The target was small, acid-soluble spore protein N from Bacillaceae, or possibly one domain of it: MPYQKDKQQAFHAAQQAFLQAEEAVGHIEVHAPEYGRNLKRAHKEIEEATQQIDKALGVASEHQKRQLEQFQEQLEGFTSSIE

The starting binder was a nanobody (VHH) of 120 residues: QVQLQESGGGLVQPGGSLRLSCAASGSDFSLLKMGWYRQDPGKGRELVALISTDGRTYYAGSVKGRFTISRDNAKNTVYLEMSSLKPEDTAVYYCNAGVLDSDGLLEFFWGQGTQVTVSS

Folding the sequences together gives this model.
Amino acid sequence: MPYQKDKQQAFHAAQQAFLQAEEAVGHIEVHAPEYGRNLKRAHKEIEEATQQIDKALGVASEHQKRQLEQFQEQLEGFTSSIE
Amino acid sequence: QVQLQESGGGLVQPGGSLRLSCAASGSDFSLLKMGWYRQDPGKGRELVALISTDGRTYYAGSVKGRFTISRDNAKNTVYLEMSSLKPEDTAVYYCNAGVLDSDGLLEFFWGQGTQVTVSS
């Protein structure tokens, strides 16, 4: 079984989900007509990224864990900023 | 490897203003996503502001209308202009950079932090 390939696939999924969350947060404009929609999307994307990162941590190498923990720290910062 | 150097922190009275700077080196600055975070002792870092490579900005609700993030690609520097400062803004402020490496993997780099204290 391609052990290394499984870790890389999980990491890439976590990274893609993180990038989607970052983009969603970046679209929030207070007092814009789409504020409520964009805020709701940002919460959804942060939740999805959190789940993908947790999955990736379950199979990650030690090096990948450090990178995934950086994603977690960034997501926690996003969550605090939109609450 | 990206290196970040913050400056501009200090002590200021409520209602005052400060300008933080973060000079970046070690990468093409135009490719860096930049941000400012802040941290109270014993707590996690809170996102304050983001600026994308194309100049789009985001601000935390607690600072919107009072803080402005900007970038000067010619000087490889990101700024945080803070006005109407409140005691609640007291924190260590960290510059953060995000960049994709040659394999397409996202990496983050942090500065050392600069203290902002708002007190009468």

The site was largely helical, and residues are numbered sequentially along each chain rather than by an antibody scheme. The binder's CDR3 lay against target Phe11, Gln15, Phe18, Gln70, Phe71 and Gln74, while Lys33 of CDR1 formed a salt bridge with target Glu22. CDR2 and the nearby framework covered the target's surface around Val25 to Val30 and Gly77 to Ser81. All structures and binding effects described here were computed, not measured in a laboratory. Each variant was built on the template, the best design up to that point, and compared with it.

The binder was changed by R56Q, with almost no net effect on predicted binding. Arg56 in CDR2 had hydrogen-bonded to target His27, whereas the shorter, neutral glutamine made no stable contact. That bond apparently contributed little, and the template was kept.

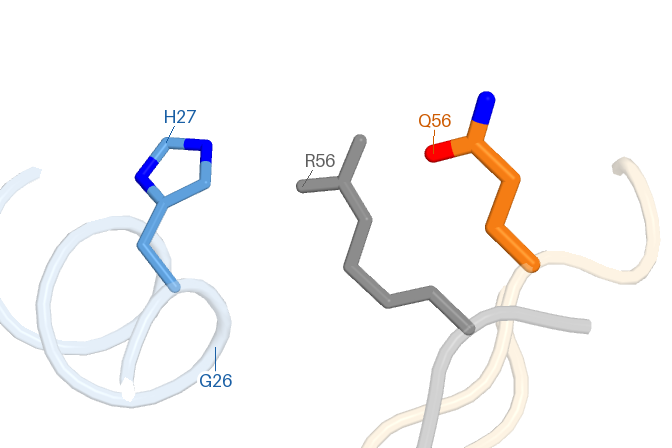
R56Q beside target Gly26 and His27, with the old side chain in gray, the new one in orange and target residues in blue. These views use one predicted model apiece and draw its polar contacts as dashes; some don't hold up in repeat predictions, and the text doesn't count them.

What L50I/F108N did to modelled binding was weaken it greatly. Leu50 in CDR2 had only grazed target Phe78, but Phe108 in CDR3 had rested against target Phe18, Gln70, Phe71 and Gln74. The variant could not be placed reliably on the target. Putting a small polar amide against that partly aromatic surface was the likelier cause, although the substitutions were not separated.

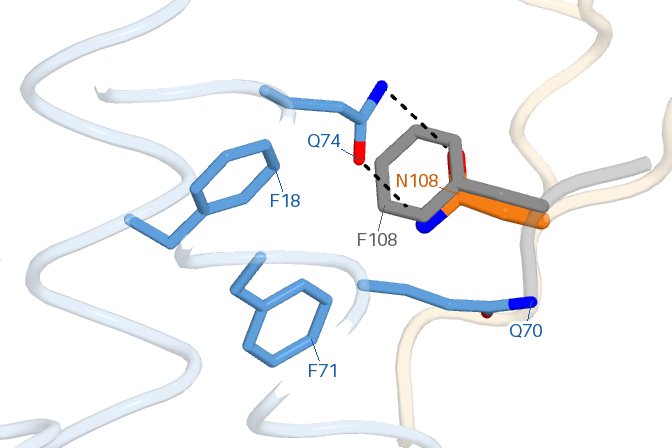
F108N with target Phe18, Gln70, Phe71 and Gln74.

The effect of G104A/L106M was a sharp fall in predicted affinity. Both CDR3 residues had hydrogen-bonded through their backbones to target Gln15, and Leu106 had also packed against Gln15, Phe18 and Phe71. No dependable binding arrangement emerged. Alanine restricts the backbone more than glycine, and methionine is longer and more flexible than leucine, so either might have disturbed this segment.

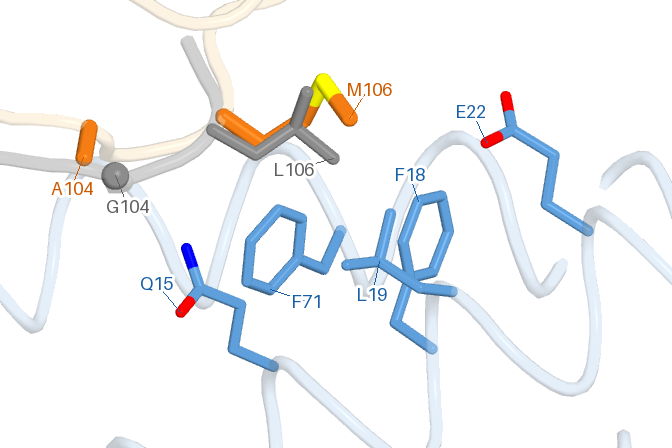
L106M and G104A with target Gln15, Phe18, Leu19, Glu22 and Phe71.

The T57H/L106H variant was expected to bind far more weakly than the template. Thr57 in CDR2 had merely brushed target Gly26, while Leu106 had supplied nonpolar contact with target Phe18 and Phe71. Again the complex was too uncertain to interpret. A polar imidazole plausibly suited those rings poorly, but His57 may have shared the responsibility.

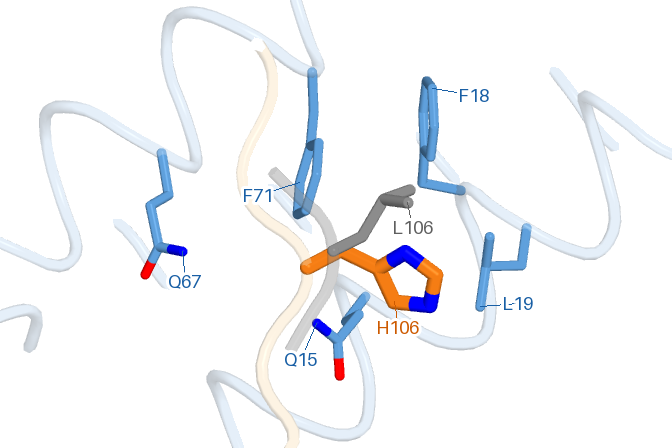
L106H with target Gln15, Phe18, Leu19, Gln67 and Phe71.

When the binder was changed by R56K/L106I, predicted binding stayed about level. Lys56 gave up the hydrogen bond to target His27 and scarcely reached it. Ile106 lost target Phe18 but still packed against Gln15 and Phe71, and its backbone bonded to Gln67 as well as Gln15. Position 106 thus seemed to tolerate another branched aliphatic residue. Neither substitution was carried forward.

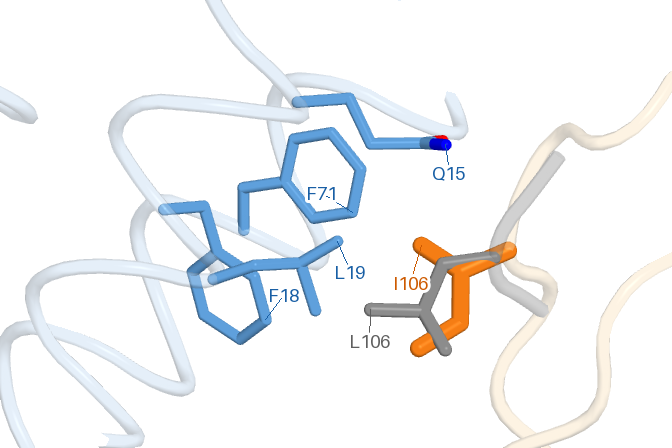
L106I with target Gln15, Phe18, Leu19 and Phe71.

What N96T did to computed binding was weaken it severely. Asn96, at the base of CDR3, had hydrogen-bonded to target Gln74, and with threonine there the binder found no convincing position. Threonine can also form hydrogen bonds, but it has less reach and branches next to the backbone. Since this substitution was made alone, it suggested that the shape of the side chain mattered as well as its polarity.

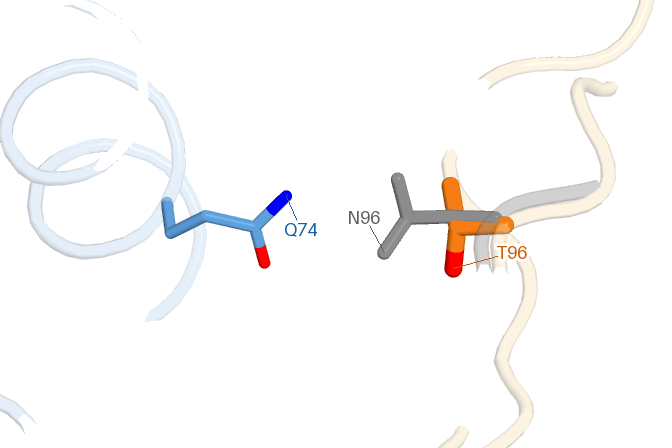
N96T with target Gln74, the variant being laid onto the earlier design's pose.

For T57M/F108P, the result was a much lower predicted affinity. The substitutions replaced the threonine at the edge of target Gly26 and the ring that had covered target Phe18, Gln70, Phe71 and Gln74, and they left no trustworthy model of the complex. Proline offers less packing surface and constrains the backbone, which may have distorted CDR3. An effect of Met57 could not be excluded.

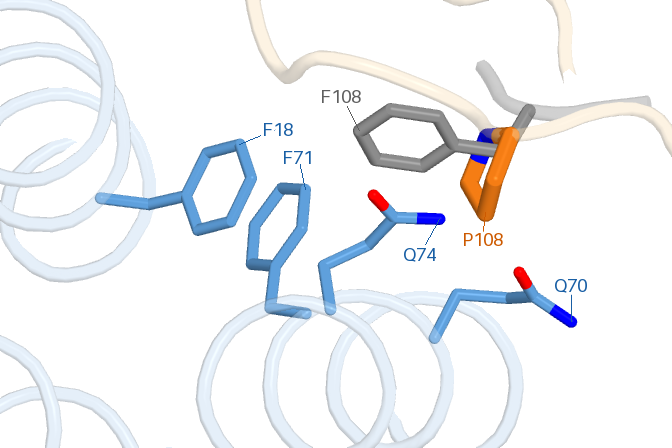
F108P with target Phe18, Gln70, Phe71 and Gln74, the variant being laid onto the earlier design's pose.

The S30D variant was expected to bind about as well as the template. Neither serine nor aspartate at this CDR1 position made lasting contact with the target, so the added charge presumably had no partner to attract or repel. The starting design remained the template.

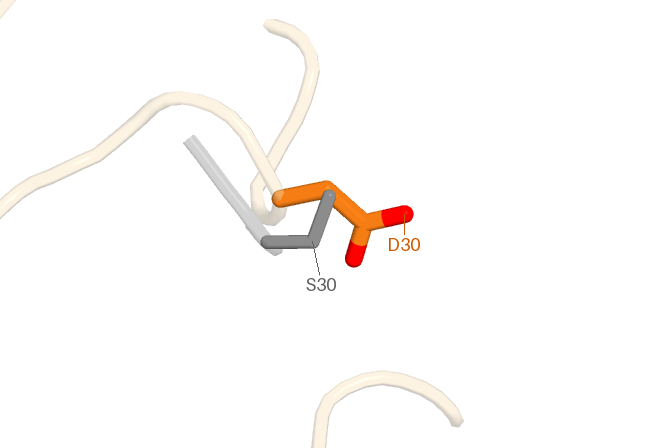
S30D, with no target residue near enough to be drawn.

The binder was next changed by G98S/L105I, and what followed was a large enhancement of predicted binding. Within CDR3, position 98 had no persistent target contact before or after, and Ile105 packed against target Phe11 as leucine had. Elsewhere, binder Lys33 lost its packing on target Glu22, and binder Asn96 lost its bond to target Gln74. The contacts therefore did not explain the gain. Replacing glycine and adding a β-branched residue might have stiffened the loop, but neither substitution could be credited alone. Both entered the new template.

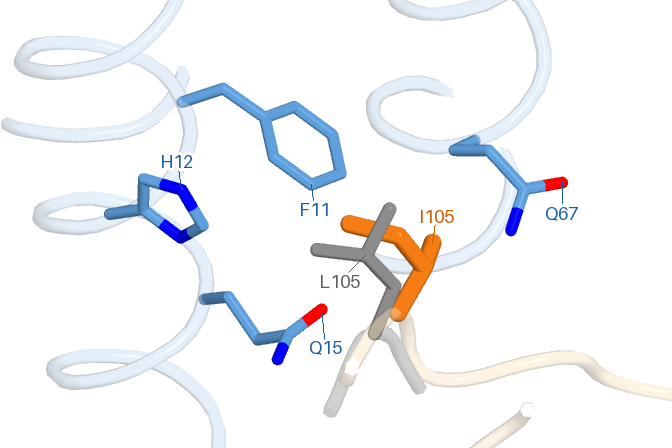
L105I with target Phe11, His12, Gln15 and Gln67.

What Y58H/I105Y did to modelled binding was weaken it. Tyr58 in CDR2 had spanned target Val25, Gly26, Ile28 and Ser81, hydrogen-bonding to the last. His58 retained Val25 and Gly26 and bonded to the Val25 backbone, but no longer reached Ile28 or Ser81. Tyr105 still lay against target Phe11. The shorter reach at 58 was a plausible cause, as was the added bulk at 105.

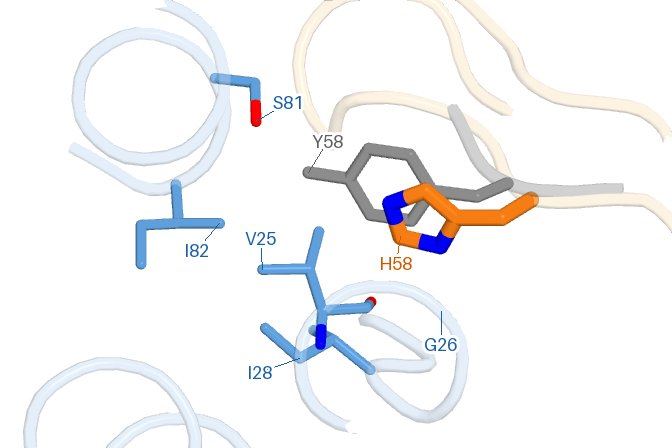
Y58H with target Val25, Gly26, Ile28, Ser81 and Ile82.

Applied to the template containing Ser98 and Ile105, R56Q raised predicted affinity. Arg56 had both packed against and bonded to target His27, and glutamine gave up these contacts. However, the backbone of framework Leu47 gained a hydrogen bond to target Ser81, perhaps because the binder settled slightly differently. The same substitution had earlier been neutral, so its value appeared to depend on the surrounding sequence. Gln56 was carried forward.

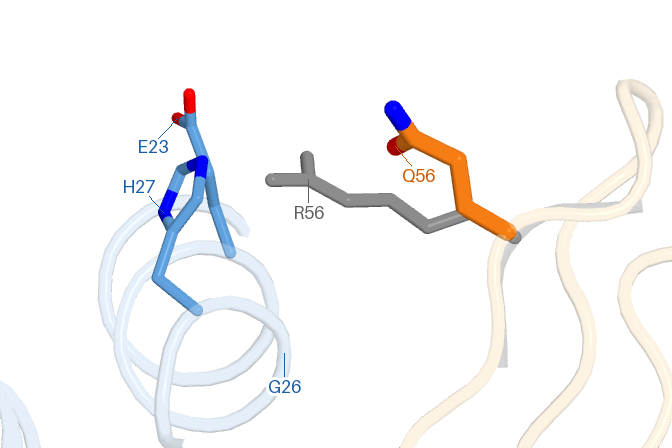
R56Q with target Glu23, Gly26 and His27.

The D103S variant was expected to bind on a par with the template. This CDR3 position held no regular contact with the target as either aspartate or serine, which suggested that its charge mattered little to the interface. Asp103 was retained.

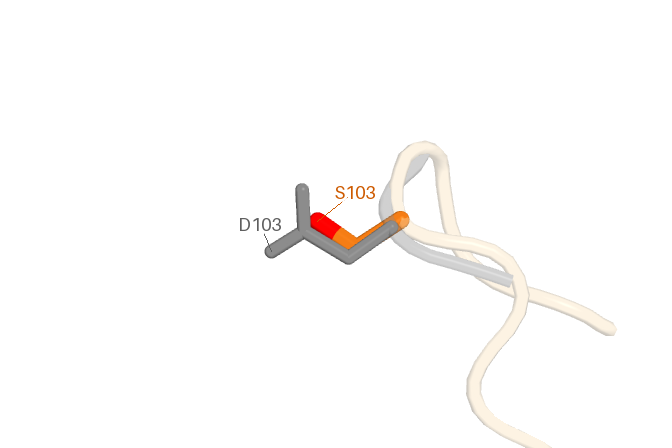
D103S, with no target residue close enough to appear.

Changing the binder by I105V likewise had little net effect on computed binding. Valine preserved the contact with target Phe11, and framework Glu46 gained packing against target Ser81. A smaller β-branched side chain was apparently sufficient at 105, but it offered no clear advantage and isoleucine stayed.

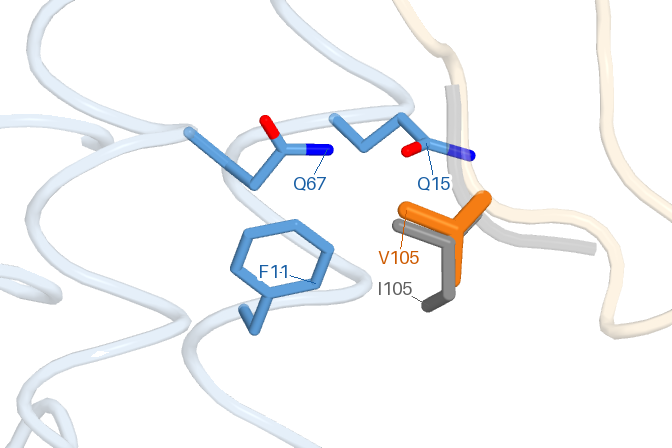
I105V with target Phe11, Gln15 and Gln67.

What G104F/I105Y did to predicted binding was reduce it. Phe104 kept the backbone bond to target Gln15 and Tyr105 kept the contact with target Phe11, but neither ring found a new partner. Nearby, binder Glu107 lost a hydrogen bond to target Gln67. Adjacent aromatic residues may have crowded the loop. Tyr105 had now appeared in two variants with weaker predicted binding, although never alone.

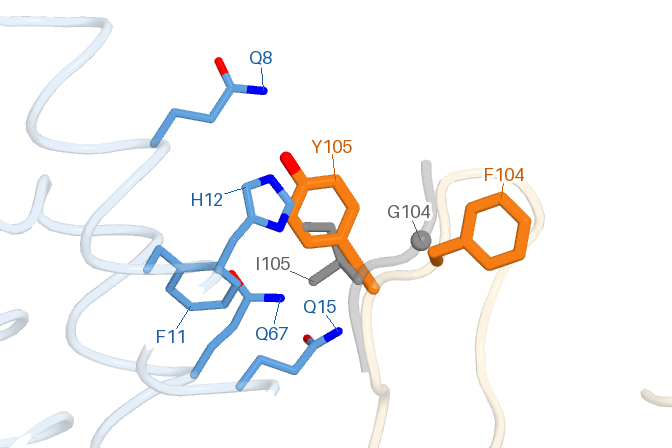
I105Y and G104F with target Gln8, Phe11, His12, Gln15 and Gln67.

The consequence of K33H/F108S was a steep drop in predicted affinity. The binder adopted a different pose. In place of the Lys33 salt bridge to target Glu22, His33 bonded to target Gln9 and packed against His12. Ser108 left the patch around target Phe18 and Phe71 and bonded to Gln64 and Gln67. Removing a charge pair and a nonpolar anchor together probably left too little to hold the original arrangement.

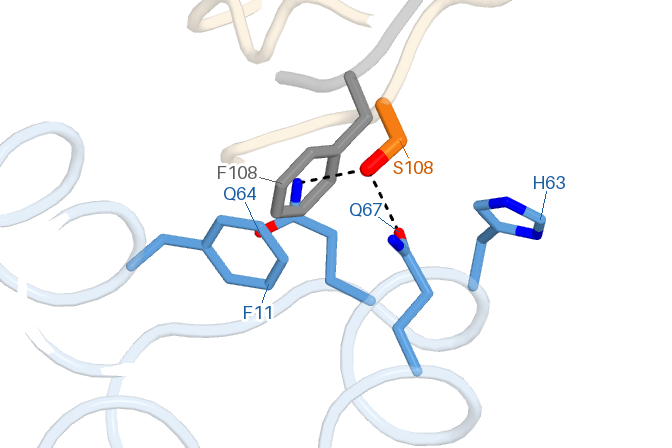
F108S with target Phe11, His63, Gln64 and Gln67, the old binder being laid onto the new pose.

The Y58T/F108L variant was expected to bind much more weakly than the template. Thr58 touched only target Gly26, giving up Val25 and Ser81, while Leu108 lost target Phe18 but kept Gln70, Phe71 and Gln74. Binder Leu106 and Trp110 gained packing on target Leu19 and Gln74, respectively. Against this, binder Arg45 lost its salt bridge to target Glu73, and the bonds from Leu47 to target Ser81 and from Glu107 to target Gln67 disappeared. Since leucine preserved most of the packing at 108, the loss of Tyr58 seemed the more damaging change.

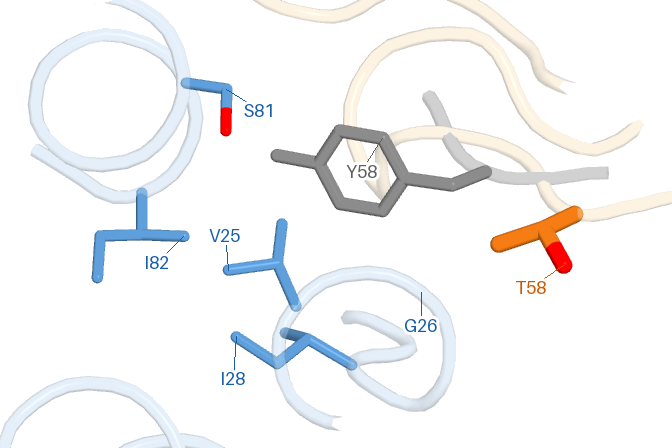
Y58T with target Val25, Gly26, Ile28, Ser81 and Ile82.

The binder was changed by Y58R/I105L, and predicted binding was heavily impaired. Arg58 packed only against target Gly26, while the restored Leu105 still met target Phe11. Binder Leu47 and Ala60 lost their contacts with target Ser81, and new packing by binder Glu46, Leu50 and Lys64, on target Ser81, Glu22 and Glu29 respectively, did not appear to compensate. Arginine has length but presumably could not replace the rigid phenol ring. Reversing part of the earlier favorable pair may also have contributed.

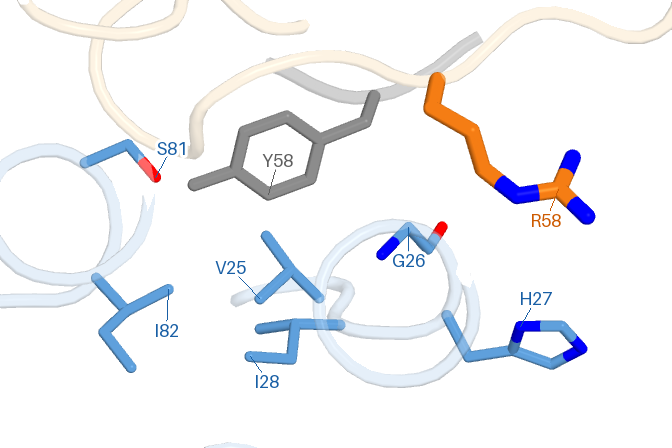
Y58R with target Val25, Gly26, His27, Ile28, Ser81 and Ile82.

What T57I/F108I did to modelled binding was strengthen it. Ile57, like threonine, only skimmed target Gly26. Ile108 lost target Phe18 but retained Gln70, Phe71 and Gln74. Binder Leu106, Trp110 and Glu46 gained packing on target Leu19, Gln74 and Ser81, respectively, while binder Glu107 lost its bond to target Gln67. A compact aliphatic residue at 108 may have let its neighbors approach more closely. Leu108 had been accompanied by much the same CDR3 contacts, which further implicated Y58T in that variant's decline. Neither isoleucine was tested alone, and both were adopted.

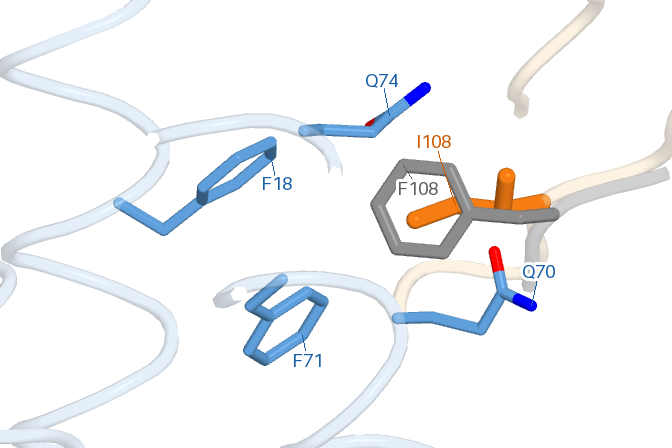
F108I with target Phe18, Gln70, Phe71 and Gln74.

The best design overall carried R56Q/T57I/G98S/L105I/F108I. It was predicted to bind far better than the starting nanobody, and its interface was modelled with confidence. Its sequence was: QVQLQESGGGLVQPGGSLRLSCAASGSDFSLLKMGWYRQDPGKGRELVALISTDGQIYYAGSVKGRFTISRDNAKNTVYLEMSSLKPEDTAVYYCNASVLDSDGILEIFWGQGTQVTVSS

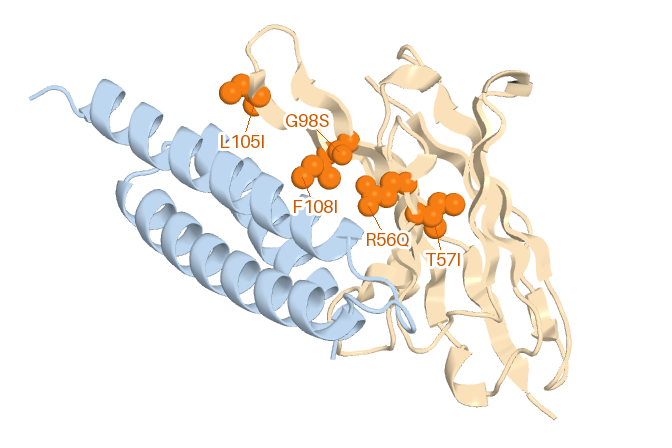
The whole final complex, with the target in pale blue, the binder in pale orange and the side chains that differ from the start as orange spheres.

Taken together, the predictions favored branched aliphatic side chains in CDR3: isoleucine or valine at 105 against target Phe11, leucine or isoleucine at 106 against target Gln15 and Phe71, and isoleucine at 108 against target Gln70, Phe71 and Gln74. They also favored keeping Tyr58 to span target Val25 to Ser81, Lys33 opposite target Glu22, and Asn96, whose bond to target Gln74 was present in the final model. Gly104 bonded to target Gln15 through its backbone, and framework Tyr37, Glu46, Leu47 and Trp110 completed the interface. Position 56 needed no contact with target His27, and charge at 30 or 103 made little difference.

The clearest substitution to avoid was N96T. The predictions also disfavored polar residues or proline at 108, histidine or methionine at 106, histidine at 33, larger residues at 104, tyrosine at 105 and every tested replacement of Tyr58, although these judgments rested on paired substitutions and were correspondingly less certain.